# A Minibinder Helix on the Sheet of an E-like Domain

## The target and its site

The target is a surface-adhesin E-like domain protein from unclassified Thiobacillus; the chain used here may be one domain of it. Every structure and every verdict on binding below is computed, and none is measured.

Target sequence: MVNRLGFASLIAMSLYAITSQASEWKSIGTDDKGNIWAVDRASIVAEGNIVRSWTRIDFKEQQPYPPNGELIKHVLSVNVVNCDKHQIGVKASRLLRVDGSVITAHEDTDSNIQWQTVAPDTVVEKTMSYVCANAKKQK

The site is largely a face of β-strands. Its middle is hydrophobic, with W37, I72, V75, I88, V90 and L95. On one side lie Y65 and the prolines P64, P66 and P67; on another, the polar and charged residues T104, H106, E107 and D108. K33 sits in a loop at the margin.

The binder is a 64-residue minibinder that lays one long helix, helix 1, over this face, helped by the loop that follows it.

Starting binder sequence: MIVFKKEGNKYIVIRKYFNKKTKKIKILSEREFDTFEEAEKYAIIQFIDAAMQGEDGILFEPIE

The two are predicted to dock like this:
């Protein structure tokens, strides 16, 4: 019996302790389709004028994933916000089943991010305002 | 609404807006990709943006 689990566990525990706190999901609001938008407060980090955060959309009605018909309950995304220009983009995303398992995931390079101007009086504007107000600076 | 379809060796992603008052469909974007992975990535980005804009949130609707 080889106990390489001890070495791997120590590395995993160290990275976990350094890179993350417990999630603090804050509900931002409900859009007009009944979907709930939330932000992980612990993940909100500013790097210059850009704020990154984990955002979750919980669908009221699950959405079919066409290649195999699996139902999407949640989207987890890493959103990037330019607080000075009122623009938002998606750096990464995961589509989740109701049990939290991953259907598919992707990530963009920073140069490929599709920036969108945020419309007033939307749940997205509330999300942007919240993350811009609550960002922690990291260097 | 996001339509994902395969035509020949290409994958096509179409973002549509359905105006419930006029009953008309407007094509917001249409792009063609060589691989499923490129098409899926674009479709997911469009789906999330459509949700951000309050549009219909269907990620894929393949038309065989």
């Amino acid at each position: 019996m080889v106990n390489r689990l001890g070495f791997a566990s120590l590395i995993a525990m160290s990275l976990y302790a350094i890179t993350s706190q417990a999630s603090e999901w804050k509900s931002i609001g409900t859009d007009d389709k009944g979907n709930i938008w939330a932000v992980d407060r612990a993940s909100i980090v500013a790097e210059g004028n850009i704020v990154r955060s984990w955002t979750r959309i919980d669908f009221k009605e699950q959405q079919p994933y066409p290649p195999n018909g699996e139902l999407i309950k949640h989207v987890l995304s890493v959103n990037v916000v330019n607080c000075d220009k009122h623009q938002i983009g998606v750096k990464a995303s995961r589509l989740l089943r109701v049990d939290g398992s991953v259907i598919t995931a992707h990530e963009d390079t920073d140069s490929n991010i599709q920036w969108q101007t945020v419309a007033p009086d939307t749940v997205v504007e509330k999300t942007m305002s919240y993350v811009c107000a609550n960002a922690k600076k990291q260097k | 609404m996001i339509v994902f379809k395969k035509e020949g060796n290409k994958y096509i992603v179409i973002r549509k807006y359905f105006n419930k008052k006029t009953k008309k469909i407007k094509i917001l974007s249409e792009r063609e990709f060589d691989t499923f992975e490129e098409a899926e990535k674009y479709a997911i980005i469009q789906f999330i943006d459509a949700a951000m804009q309050g549009e219909d949130g269907i990620l894929f609707e393949p038309i065989e």

In the starting model, binder residues I48 and M52 cover the hydrophobic middle, F47 rests on target F59 and Q63, and F36 meets P67. Binder E40 hydrogen-bonds to Y65 and T104, K41 forms a salt bridge with D108, and D56 forms one with K33.

## The charged edge and the proline side

Trial 1 makes two swaps, K41I in the middle of the binder's helix and L59E in the loop after it. Put into the best design so far, the pair is predicted to impair binding. K41 starts out against target H106 and D108, paired with the latter's charge, while L59 only grazes Y65. The variant gives no pose firm enough to read contacts from. Isoleucine cannot answer the charge of D108, which may contribute, but the two swaps are not separated.

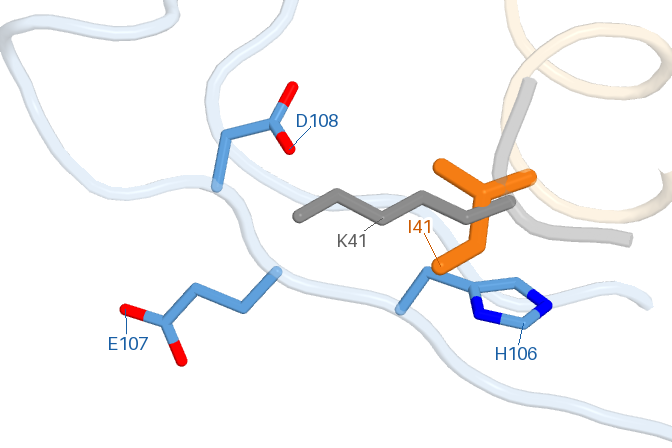
Binder swap K41I, with the old side chain in gray, the new one in orange, and target residues H106, E107 and D108 in blue. Here and below, any dashes link polar atoms that lie close in one sampled model; only those that persist from model to model count as bonds in the text.

Trial 2 makes a single swap, F60Y, in the binder's loop after the helix. It is predicted to make the binder bind the target far better, and it becomes the best design so far. F60 sits against target Y65 and P66; Y60 moves to P64, N68 and G69. Elsewhere, binder A43 gains P66 and I44 gains Y65, while I48 gives up V90. Tyrosine keeps the aromatic ring and adds a hydroxyl, which probably suits this more polar spot.

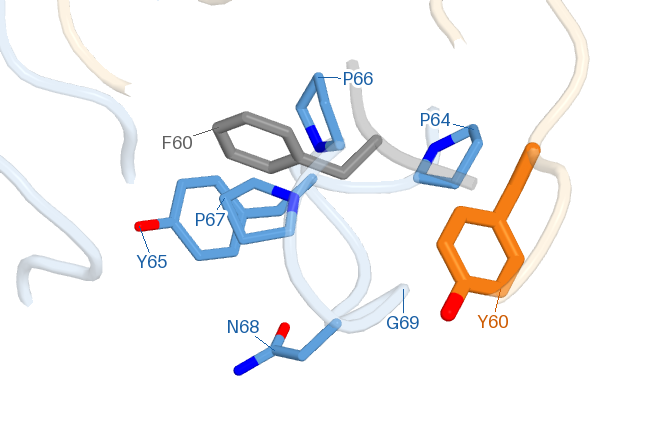
Binder swap F60Y, the old binder laid onto the new pose, with target residues P64 to G69.

Trial 3 combines D56W and Y60W, both in that same loop. Grafted onto the best design so far, they are predicted to loosen its grip severely, and the design is not kept. W56 still touches target K33 but has no charge to pair with it. W60 leaves P64, N68 and G69 for P66 alone, and the backbone hydrogen bond from binder G54 to K33 disappears. The lost salt bridge is a likely part of the cost, though either tryptophan could be to blame.

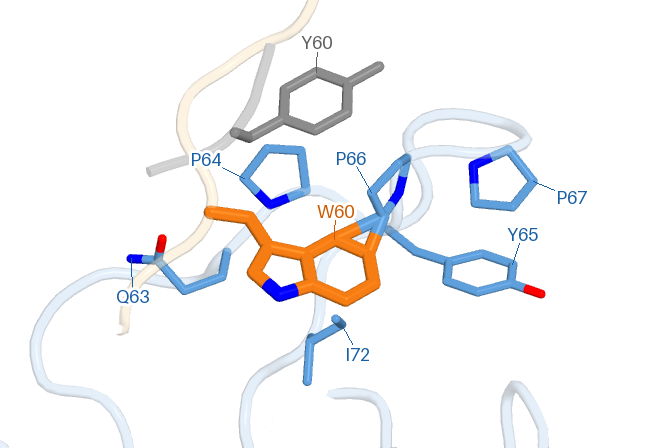
Binder swap Y60W, the old binder laid onto the new pose, with target residues Q63 to P67 and I72.

## The middle of the helix

Trial 4 pairs E40D with K41Y, neighbors on the binder's helix. Introducing them sharply decreases the predicted affinity, and the best design so far stands. D40 keeps the hydrogen bonds of E40 to target Y65, T104 and H106. Y41 reaches H106 and D108 and hydrogen-bonds to D108, but the salt bridge is gone. Binder I44 also loses Y65, and Y60 loses P64. The missing positive charge is a plausible reason, yet the contacts alone hardly account for so large a drop.

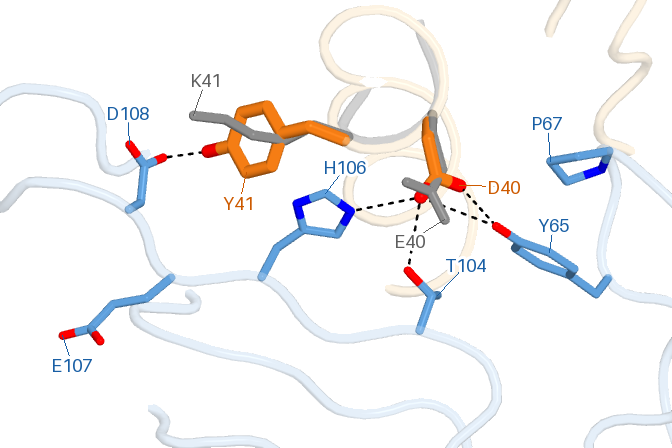
Binder swaps E40D and K41Y, with target residues Y65, P67, T104, H106, E107 and D108.

Trial 5 makes the swaps I44A and M52Q, two helix positions facing the target's sheet. Following them, predicted binding is reduced, so neither is carried forward. I44 touches target Y65, P66, L95, T104 and H106; A44 merely brushes L95 and H106. Q52 stays on W37 and V124 and adds a hydrogen bond to N79. The shrunken contact at 44 is the clearer loss, but a polar side chain at 52 may also cost something.

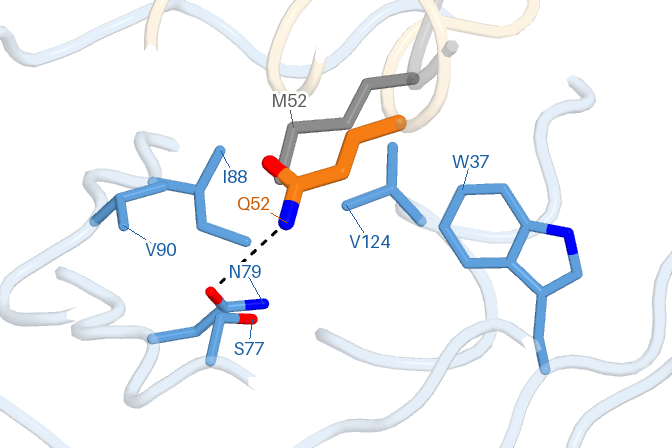
Binder swap M52Q, with target residues W37, S77, N79, I88, V90 and V124.

Trial 6 returns to E40D, now joined by L59M in the loop. In the modelled complex this variant binds about as favorably as the best design so far, which stays in place. D40 again makes all three hydrogen bonds, to target Y65, T104 and H106. Position 59 has little contact before and none that lasts after. Aspartate carries the same charge as glutamate, which probably explains the tolerance.

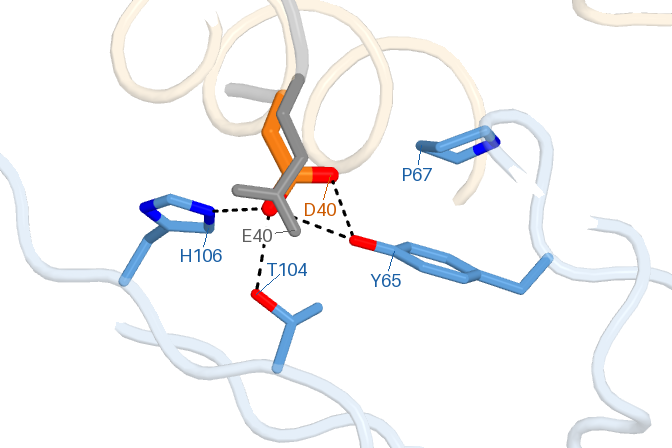
Binder swap E40D, with target residues Y65, P67, T104 and H106.

## The proline contacts

Trial 7 makes three swaps: F4I on the binder's first strand, and F36V and A43E on its helix. Together they are predicted to impair binding greatly, and the design is dropped. All three positions meet target prolines: F4 touches P66 and P67, F36 touches P67, and A43 touches P66. The model no longer settles on a dependable pose. Losing two aromatic rings and placing a charge beside a proline are both plausible causes, and the trial cannot rank them.

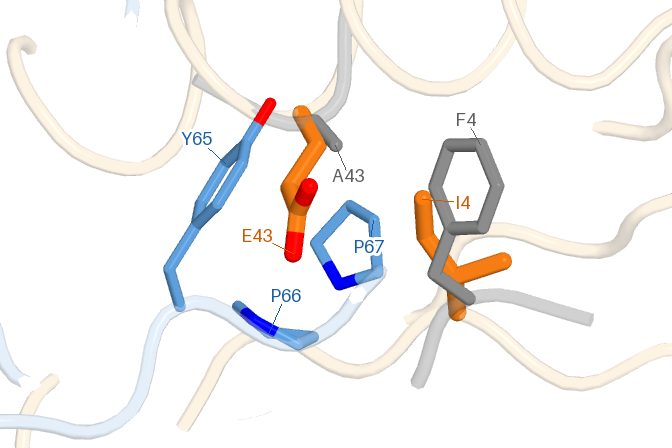
Binder swaps F4I and A43E, with target residues Y65, P66 and P67.

Trial 8 makes the swaps F4L, on the first strand, and I44G, on the helix. They are predicted to make the binder bind the target much worse, and the best design so far remains. F4 covers target P66 and P67, and I44 reaches from Y65 to H106. No trustworthy pose replaces these contacts. Glycine has no side chain to fill the space and also tends to weaken helices, but F4L may share the blame.

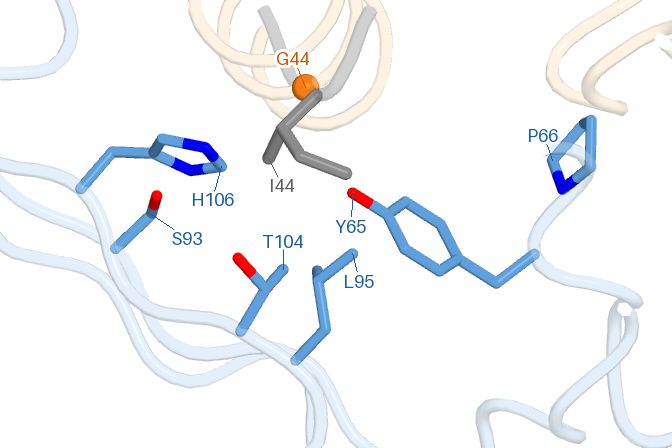
Binder swap I44G, with target residues Y65, P66, S93, L95, T104 and H106.

Trial 9 brings in F4R, I44V and E55I, the last in the loop after the helix. Grafting them on is predicted to loosen the grip greatly, and none is retained. The arrangement becomes too uncertain to show new contacts. I44V is a mild change in size and E55 only skims target K33, so the charge placed by F4R at the prolines is the leading suspect, though not a proven one.

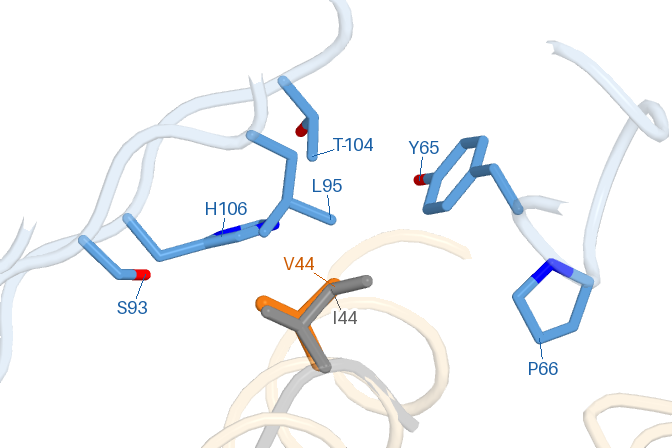
Binder swap I44V, with target residues Y65, P66, S93, L95, T104 and H106.

Trial 10 makes the swaps F36E, near the start of the helix, and I58V, in the loop. Introducing them decreases the predicted affinity by a wide margin, and the design goes no further. F36 rests on target P67, whereas I58 has only a slight contact with Q63. The variant yields no reliable pose. Trading an aromatic ring for a charge at a proline is the likelier cause.

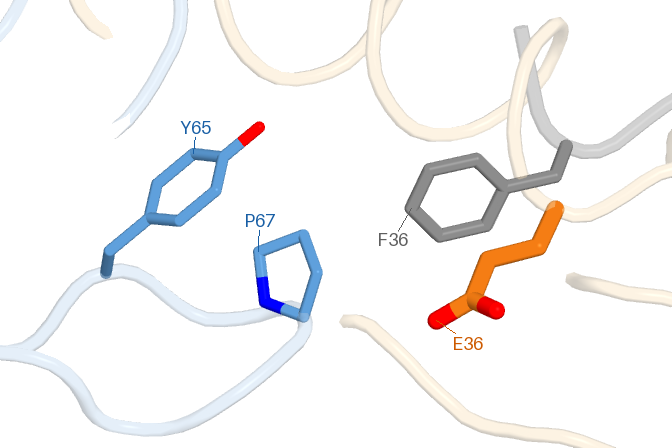
Binder swap F36E, with target residues Y65 and P67.

## The end of the helix and the K33 loop

Trial 11 makes the swaps F47E on the helix and G54A and D56M in the loop. Following them, predicted binding falls steeply, and the best design so far is unchanged. F47 lies on target F59, Q63 and I72, G54 offers a backbone hydrogen bond to K33, and D56 pairs with the charge of K33. No clear pose survives. A charge in a hydrophobic contact and a lost salt bridge both fit the result, without being told apart.

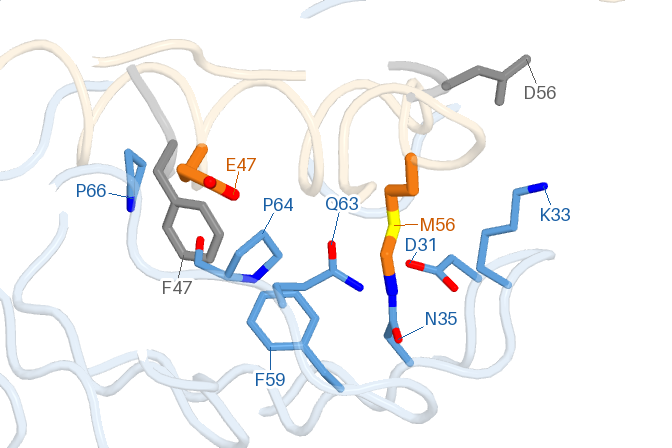
Binder swaps F47E and D56M, with target residues D31, K33, N35, F59, Q63, P64 and P66.

Trial 12 makes the swaps A51K, near the end of the helix, and I58N, in the loop. In the modelled complex this variant binds more favorably than the best design so far and takes its place. A51 only skims target W37 and F59; K51 lies along F59 and Q63 and hydrogen-bonds to Q63. N58 finds no lasting contact, and Y60 loses P64, N68 and G69. The longer, polar lysine probably helps, but I58N comes with it.

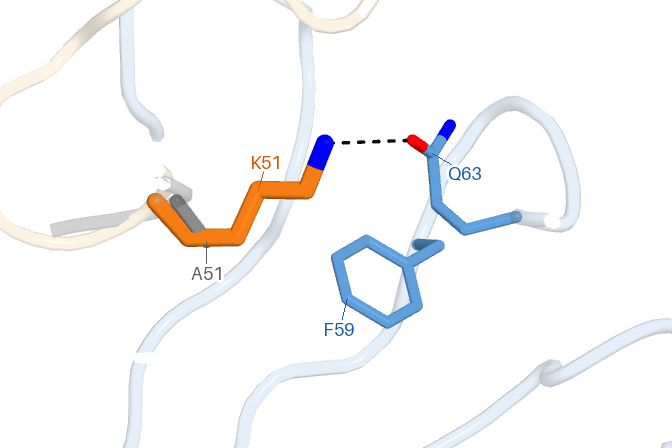
Binder swap A51K, with target residues F59 and Q63.

Trial 13 makes the swaps D49I on the helix and D56Y in the loop. Put into the best design so far, they are predicted to impair binding heavily, and they are left out. I49 keeps target Q116 and adds V90; Y56 touches D32 and K33 and hydrogen-bonds to D32. The binder shifts, however, and its I2 and F4 lose their prolines. Those losses may outweigh the local gains.

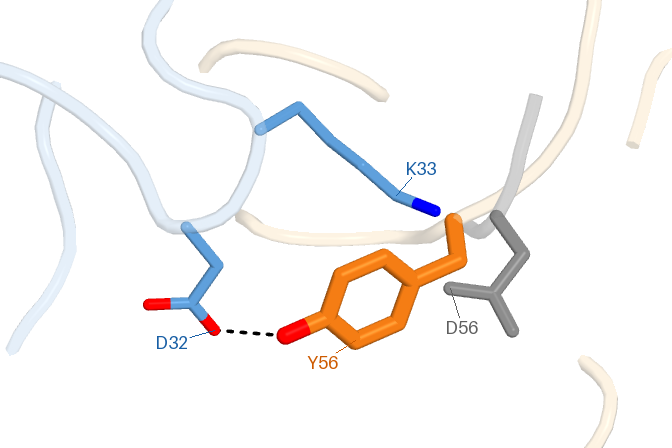
Binder swap D56Y, with target residues D32 and K33.

## The helix face toward L95 and D108

Trial 14 makes the swaps I44T and I45K on the helix and N58Y in the loop. They are predicted to make the binder bind the target better, and all three are carried forward. T44 gives up target Y65 and P66 but keeps L95 and H106. K45 forms a salt bridge with D108, where I45 has only a fleeting contact. Y58 touches nothing steadily. The new charge pair is the most visible gain, though the swaps are not tested singly.

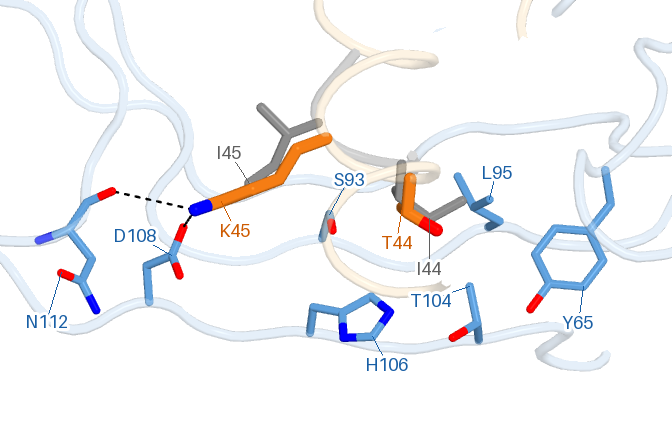
Binder swaps I44T and I45K, with target residues Y65, S93, L95, T104, H106, D108 and N112.

Trial 15 tests E40L alone, in the middle of the helix. Grafting it on is predicted to loosen the grip drastically, and E40 stays. That glutamate hydrogen-bonds to target Y65, T104 and H106; with leucine, no credible pose emerges. Leucine cannot make these bonds, which probably matters.

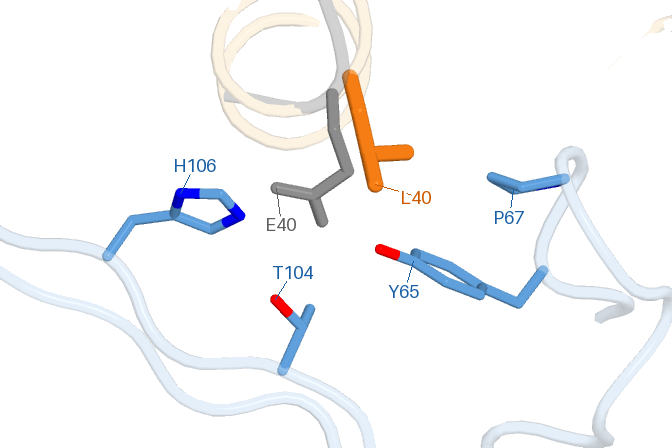
Binder swap E40L, with target residues Y65, P67, T104 and H106.

Trial 16 tests K41E alone, on the next residue. Introducing it leaves the predicted affinity about the same, and the best design so far keeps its lysine. K41 touches target H106, hydrogen-bonds to the backbone of E107 and pairs with D108. E41 keeps H106 but puts a negative charge near D108. This ought to cost something; perhaps K45, which also pairs with D108, compensates.

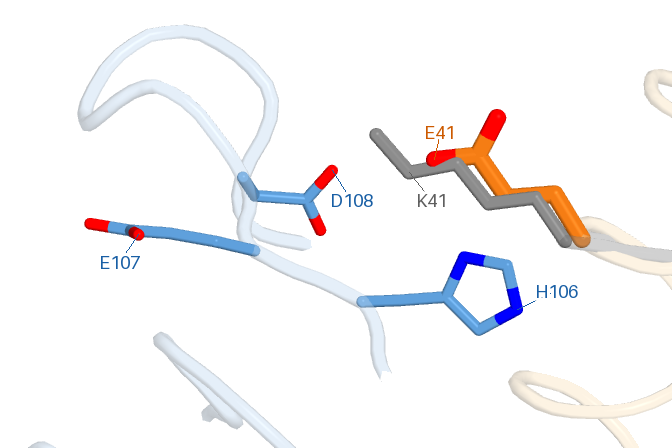
Binder swap K41E, with target residues H106, E107 and D108.

## The hydrophobic middle and its borders

Trial 17 tests M52S alone, at the end of the helix. Following it, predicted binding is reduced, and M52 stays. The methionine lies over target W37, I88, V90 and V124, while S52 just grazes W37 and V124. Serine is probably too small and too polar for this spot.

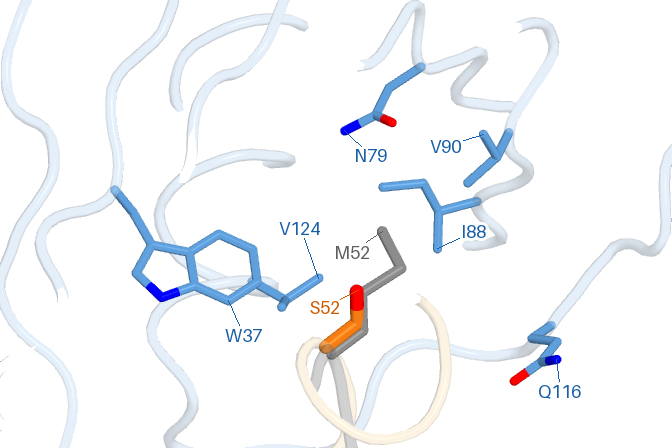
Binder swap M52S, with target residues W37, N79, I88, V90, Q116 and V124.

Trial 18 makes the swaps F4I, on the first strand, and D56E, in the loop. In the modelled complex the variant binds less favorably than the best design so far, and it is set aside. I4 keeps target P67 but loses P66. E56 has the right charge for K33 yet only skims it. Both contacts weaken, so the loss may be shared.

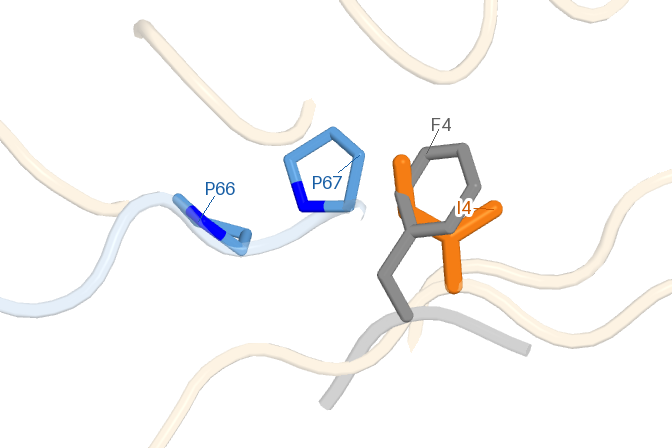
Binder swap F4I, with target residues P66 and P67.

Trial 19 makes the swaps K41R, T44A and F47I, all on the helix. Put into the best design so far, they are predicted to impair binding badly, and none is adopted. R41 repeats every contact of K41. A44 keeps target H106 but loses L95, and I47 trades F59, Q63, I72 and L95 for Y65 and P66 as the binder shifts. The smaller, non-aromatic side chain at 47 is the likeliest cause, but T44A is not excluded.

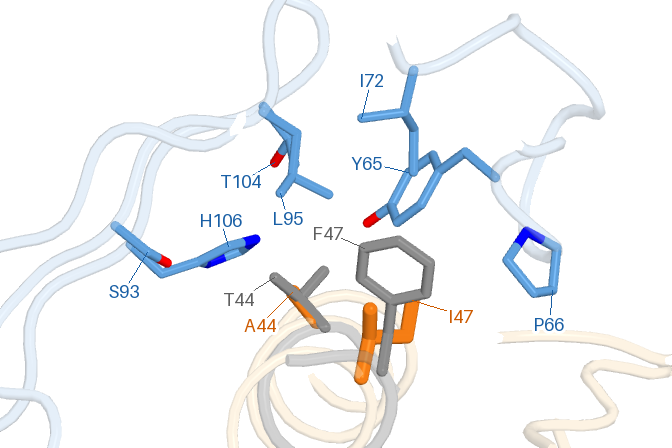
Binder swaps F47I and T44A, with target residues Y65, P66, I72, S93, L95, T104 and H106.

## The final complex

The best design overall is the one that emerges from trial 14. It differs from the start by I44T, I45K, A51K, I58Y and F60Y, and is predicted to bind far better than the starting design.

Final binder sequence: MIVFKKEGNKYIVIRKYFNKKTKKIKILSEREFDTFEEAEKYATKQFIDAKMQGEDGYLYEPIE

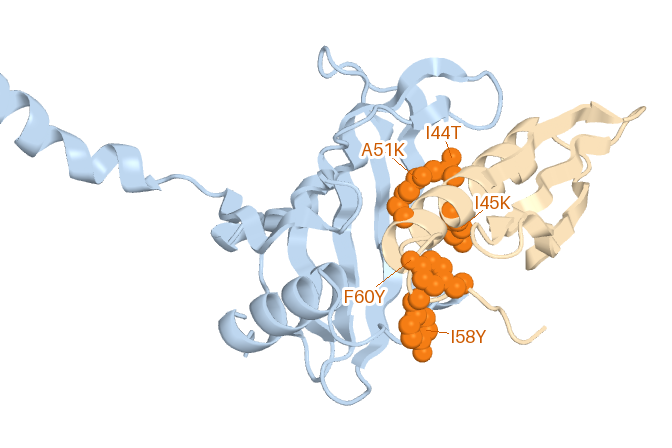
The whole final complex, target in pale blue and binder in pale orange, with the side chains that differ from the start as orange spheres.

## What this target wants from a binder

The predictions favor a helix with a hydrophobic face and charged borders. Over the target's W37, I88, V90 and V124, position 52 needs a sizeable nonpolar side chain: serine alone weakens the design, and glutamine appears only in a losing pair. Position 47 seems to want phenylalanine, since glutamate and isoleucine both occur in heavily losing sets.

At P66 and P67, the predictions favor keeping phenylalanine at 4 and 36. Every replacement tried there loses, though always in company. Position 44 accepts threonine within a winning set, while alanine, glycine and valine appear only in losing ones.

Position 40 needs an acid for Y65, T104 and H106: aspartate is tolerated in one pair, and leucine alone is very costly. Near D108, a lysine at 45 looks useful, and position 41 then tolerates either charge; isoleucine and tyrosine at 41 appear only in losing pairs, tried before K45 is present. Aspartate at 56 suits K33, and even glutamate does not clearly replace it.

At the edges, lysine at 51 seems to suit F59 and Q63. Tyrosine at 60 is the one gain credited to a single swap, although its own contacts fade in later models, so its benefit is not fully explained. What to avoid, on these predictions, is charge against the prolines, small or polar side chains over the hydrophobic middle, and greasy ones where the target offers hydrogen bonds or charge.